# Mutations at the interface of an MqsR toxin minibinder

The target is a type II toxin-antitoxin system MqsR family toxin from Eubacteriales.

Target sequence: MPNENAYRDSRENVEAHLERLRCALNSEHYELDILPAKKGESYTDPYSTFYTMLELGFDTEDIRDILLNLTAEDYIENMMDSRKSGGEDFRVFGISIAGREIYIKEKLRASAHVFCISFHFAKYRLKERPYQ

Starting binder: MITYKRIGEDPDVYEITYRDEEGKPAYVKILRVIKSEEYDAPYGIIPLPKDAPEEVREAFAKIILKILEEVERR

Modelled complex:
């Protein structure tokens, strides 16, 4: 089903976002927050962020390293934050780690504060990446 | 043996300590977690002692899960 909160951003805007993301995560006092499971999602769900982190052996610093290496070719779509009116949109990316597709969704909350709401094995095939 | 204690509030900060057979703290990690009204679920910094043996990493995972569930129930 199409998601009414999802939309495609231009390559230029994605690249600008990625530059801001890299600057944030390279800041001396950066913050990166991870949501291990969404409301109602089991922490042991094989498609939760917490399960994915345990299976890959990743902590927050590993996710930071992944985010630092994202490119516009990994980009999938923007997604409006239905839970926070007026806040920044999320940006969705897809990568492959150890033969598994990973769904990544994150936003900047401030110049040095990143919120990663999703970093998990994809339950369904990831959408086409428009700039790959 | 693995234990944890809450050492801070707003946000909640937990110190998780794994002690070896001699009782010496071999791995100590800090879990910082916030229960968010926005997402109705806790989030923050999720620590794993990557250099530790699998048994130790599994012990940390279980304690982190327990803490996250406790925070979620508040």

Every structure and binding outcome here comes from prediction, and none has been measured.

## The loop backbone and the helix face

The first candidate, G44→K in the binder's loop, is strongly disfavored by the calculation. The glycine makes a main-chain hydrogen bond with target I34, whereas lysine loses it and only grazes target T60. Binder I46 also comes off target P36, and binder E69 off target Y43. Backbones this close probably leave little room for a side chain. The starting design remains the template.

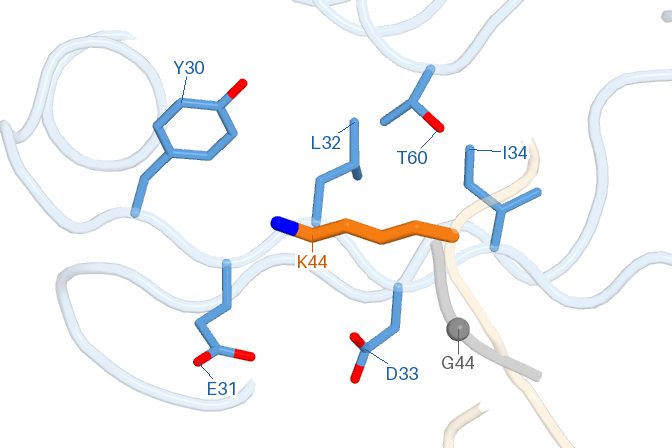
G44→K near target D33, I34 and T60, with the old residue in gray, the new one in orange and the target's residues in blue. Dashes in these pictures mark polar contacts in a single prediction; the text goes by what most predictions agree on, which may be fewer bonds.

On the binder's helix, E69→K is predicted to improve binding and is carried forward. Both residues lie against target Y43, so the contacts do not explain the gain. A positive charge may suit these surroundings better than a negative one, although no salt bridge appears.

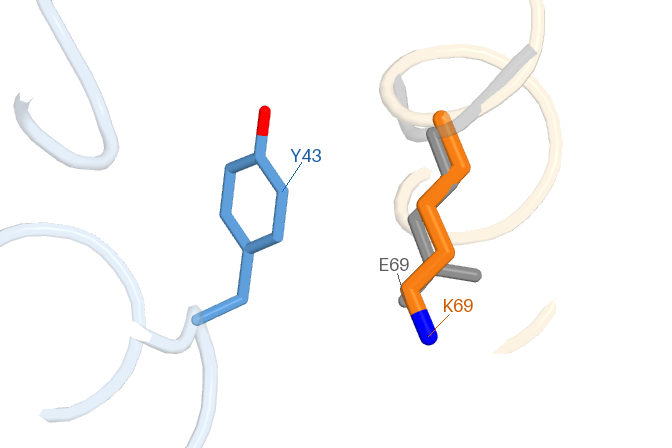
E69→K beside target Y43.

With L65→I, one turn away, computed binding goes up again, and the mutation joins the template. Either isomer rests on target Y43 and F50, but the neighbors rearrange: binder I46 and A61 now reach target F50, binder L68 leaves it, and binder D40 gains a salt bridge to target R83. Branching closer to the backbone may let the hydrophobic cluster fit together better.

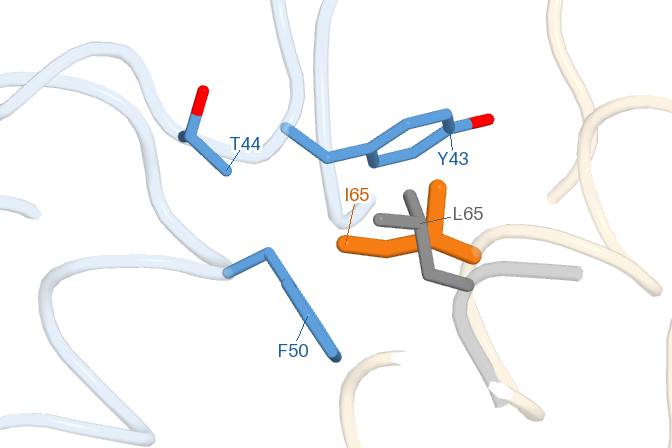
L65→I with target Y43, T44 and F50.

Back in the loop, G44→P is predicted to destabilize the complex severely and is dropped. Proline touches target P36, but it has no amide hydrogen to donate, and the bond to target I34 disappears. So do the salt bridge from binder R32 to target D33 and the packing of binder Y39 and D40 against target F90 and K39, respectively. The disturbance seems to spread along the loop.

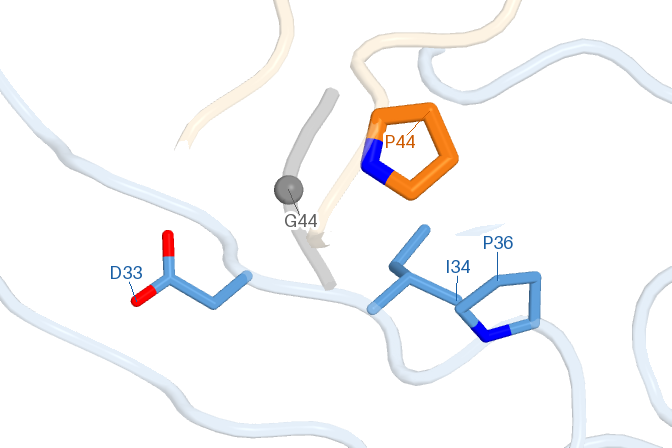
G44→P next to target D33, I34 and P36.

## The loop's flanks and the outside of the helix

The calculation disfavors A41→P, so the template keeps its alanine. That small residue only brushes the target loop from L35 to K39. Proline presses against target K38 and K39, while binder D40 loses its salt bridge to target R83. The added contact may not repay the constraint that the ring puts on the backbone.

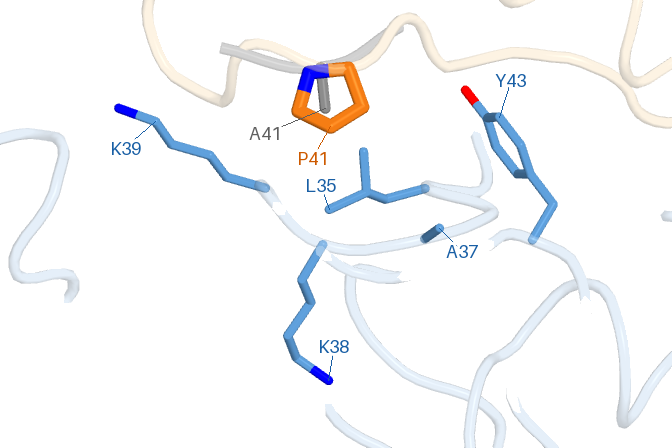
A41→P alongside target L35, A37, K38 and K39.

I63→A is predicted to be neutral and is not retained. Neither side chain makes lasting contact with the target from this helix position, which is presumably why trimming it matters so little.

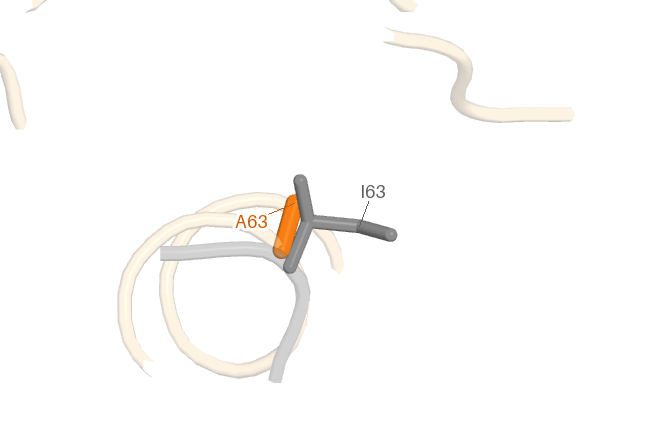
I63→A, with no target residue near enough to be shown.

For the combination A41→P/L48→F/I63→A, computed binding goes down and the template stands. Binder residue 48 trades a contact with target D59 for the hydrophobic patch of target F50, M53 and L54. The proline now meets target A37 and Y43, and binder A63 stays clear of the interface. Hydrogen bonds form to the target backbone at K39 and L54, but two salt bridges are lost, from binder E38 to target R109 and from binder D40 to target R83. Proline is the likeliest culprit, since it is disfavored on its own.

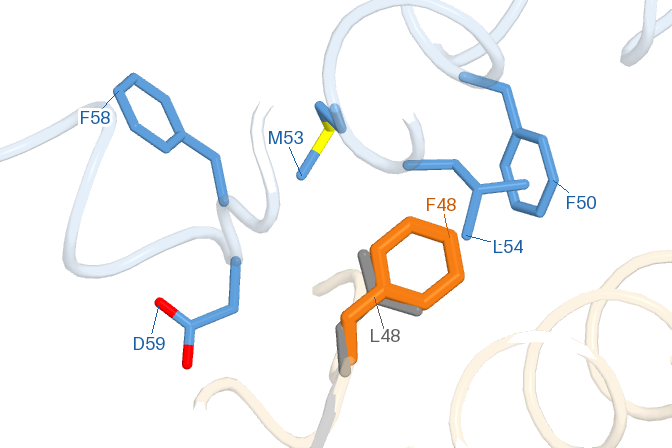
L48→F, from A41→P/L48→F/I63→A, among target F50, M53, L54 and D59.

D40→G/I45→T/L48→F is predicted to stabilize the complex and becomes the template. Phenylalanine again covers target F50, M53 and L54, more natural partners for a nonpolar side chain than target D59. Glycine gives up the salt bridges to target K39 and R83, and threonine, like the isoleucine before it, only skims the target. Elsewhere, binder E38 loses its bonds to target R83 and R109, and binder E72 its hydrogen bond to target Y43. The aromatic packing is a plausible source of the gain, but no candidate isolates any of the three mutations.

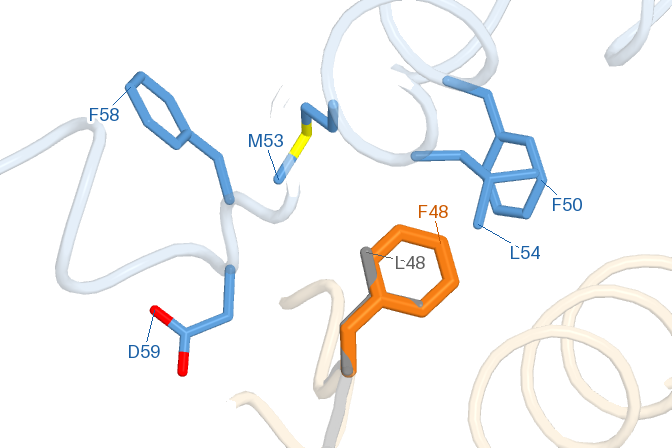
L48→F, from D40→G/I45→T/L48→F, among target F50, M53, L54 and D59.

G40→L/P42→R/K69→E is predicted to be highly deleterious and is discarded. Leucine makes firmer contact with target K39 than glycine does, arginine stays as loosely engaged as the proline it replaces, and glutamate loosens the contact with target Y43. These modest shifts do not explain so large a drop. Undoing E69→K probably contributes, and the other two mutations may alter the loop's preferred shape.

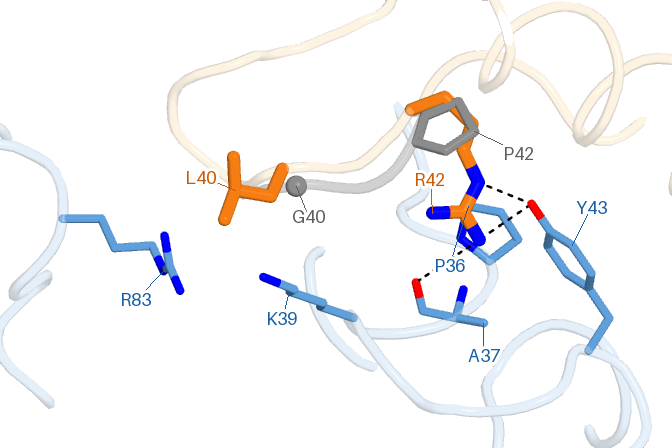
P42→R and G40→L near target P36, A37, K39, Y43 and R83.

## The target's sheet and the polar rim

Computed binding is essentially unchanged by Y39→M, and tyrosine stays in the template. Methionine keeps the packing against target R83, F115 and I117, but lacks the contact with target F90 and the hydrogen bond to target D81. Nonpolar bulk over this part of the sheet appears to matter more than the hydroxyl.

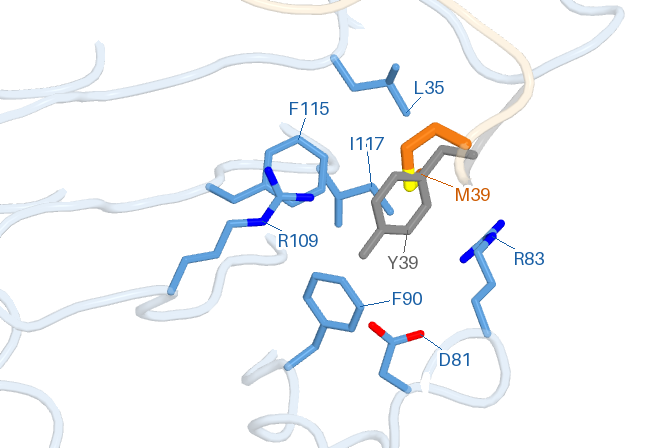
Y39→M with target D81, R83, F90, F115 and I117.

Near the end of the binder's helix, E72→D is neither favored nor disfavored, and it is left out. In this template the glutamate has only a glancing contact with target Y43, so the shorter aspartate gives up little by falling out of reach.

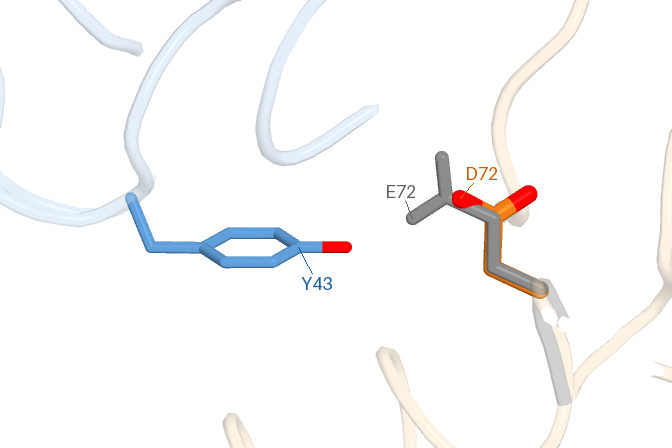
E72→D near target Y43.

The loop mutation K50→Y is predicted to impair binding and is rejected. Lysine lies along target D59 and forms a salt bridge with target D62, whereas tyrosine merely brushes target G57 and D62. Binder E38 also ends up near the like charge of target D81. The simplest reading is that the target's acidic D59 and D62 prefer a cation to a neutral ring.

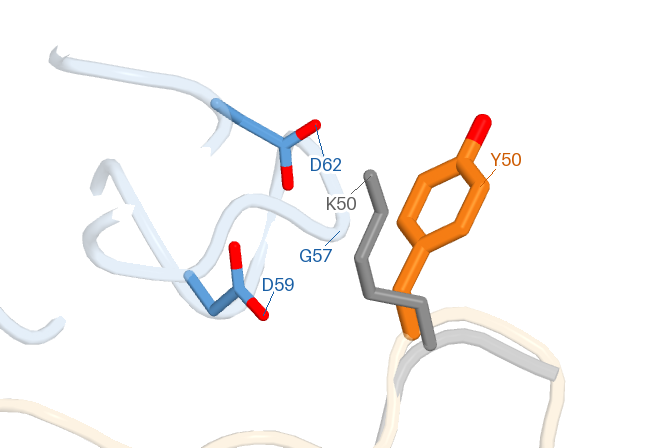
K50→Y by target G57, D59 and D62.

## The middle of the loop and the helix edge

I46→V leaves computed binding about level, so the template is unchanged. Valine loses touch with target P36 but still meets target I34, F50 and M53, and both hydrogen bonds from its backbone to target T60 survive. A slightly smaller branched hydrophobe seems to be enough.

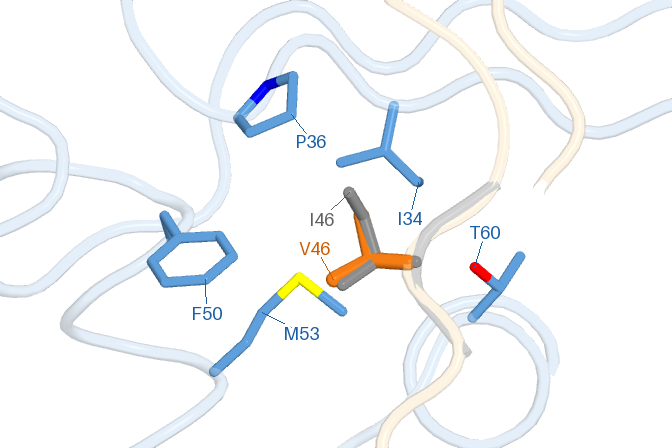
I46→V among target I34, P36, F50, M53 and T60.

The calculation is indifferent to K69→R, and lysine is kept. Arginine makes only slight contact with target Y43, where lysine packs against it. Together with the earlier preference over glutamate, this suggests that charge counts for more here than close packing.

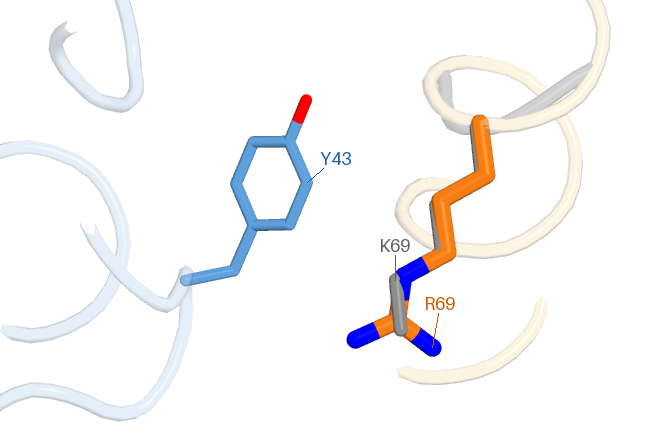
K69→R beside target Y43.

With G44→V/I46→N/E58→W, computed binding falls sharply, and none of the three is adopted. Valine keeps the main-chain bond to target I34 and adds contact with target P36. Asparagine loses all of the isoleucine's hydrophobic packing and one hydrogen bond to target T60. Tryptophan settles on target Y51 and L54, where glutamate made almost no contact, and the salt bridge from binder R32 to target D33 breaks. A polar amide in a nonpolar site and crowding at binder position 44 are both plausible causes, but their effects cannot be separated.

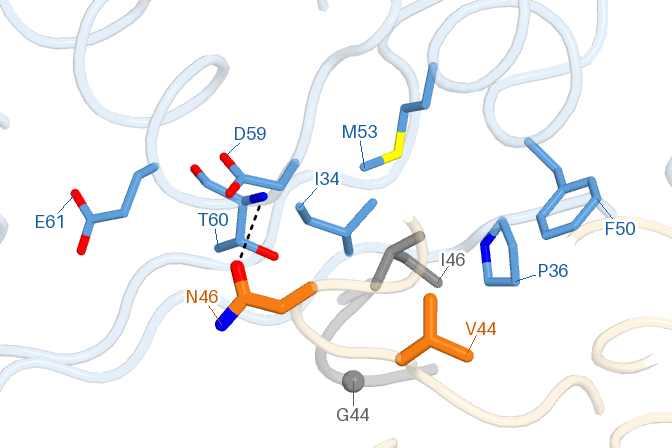
I46→N and G44→V with target I34, P36, F50, M53 and T60.

In the binder's loop, Y43→N is predicted to be neutral and is not taken up. Asparagine preserves the hydrogen bond to target R109 and the contacts with target L35 and F115, while losing the ring's packing against target D33 and R109. Binder A41 gains contact with target P36 and a main-chain bond to target A37, which may compensate.

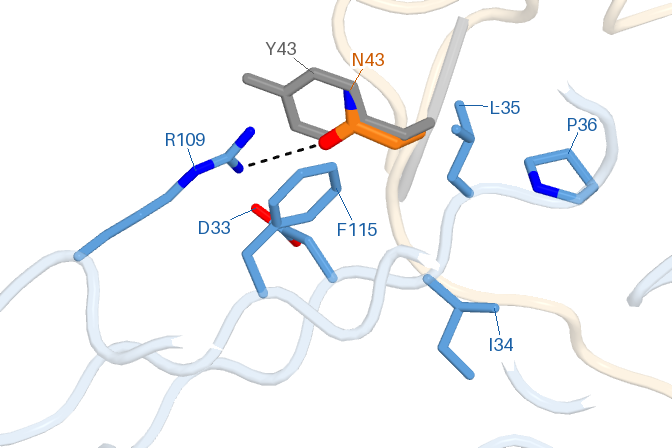
Binder Y43→N near target D33, L35, R109 and F115.

## The interface as a whole

The best design carries D40→G/I45→T/L48→F/L65→I/E69→K. The calculation strongly favors it over the starting binder, and its interface is predicted with confidence.

Final binder: MITYKRIGEDPDVYEITYRDEEGKPAYVKILRVIKSEEYGAPYGTIPFPKDAPEEVREAFAKIIIKILKEVERR

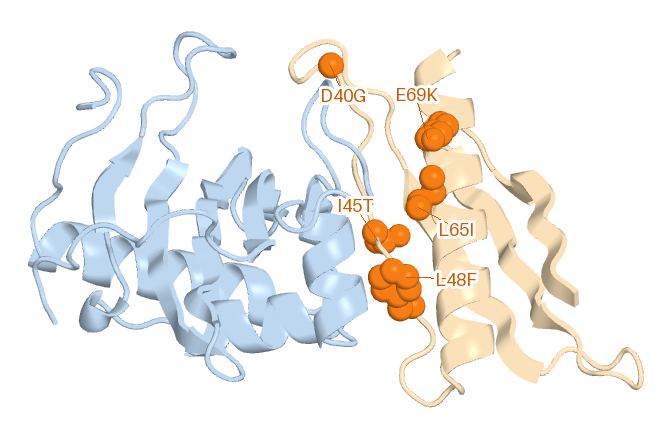
The final complex, with the target in pale blue, the binder in pale orange and the side chains that differ from the start as orange spheres.

The predictions favor a binder loop that hydrogen-bonds through its backbone to target I34 and T60, with glycine at binder position 44 and a branched hydrophobe, isoleucine or valine, at 46. They also favor nonpolar cover for target F50, M53 and L54. Binder I46, F48, A61, I64 and I65 supply it, with L68 alongside on target P36 and Y43. Isoleucine is preferred to leucine at binder position 65, while F48 is supported only in combination with G40 and T45.

Around this core, the favored design pairs binder R32, E38 and K50 with target D33, K84 and D62, respectively, though only K50 is tested by mutation. Binder position 69 does as well with arginine as with lysine. The contacts with the target's sheet allow some latitude, since binder position 39 accepts methionine and 43 accepts asparagine, each tried singly. Shortening binder residue 63 or 72 changes little.

In the binder, the predictions argue against replacing G44, placing proline at 41, exchanging K50 for a neutral ring or returning an acid to 69. A polar side chain at 46 also looks risky, although that evidence comes from a combined candidate.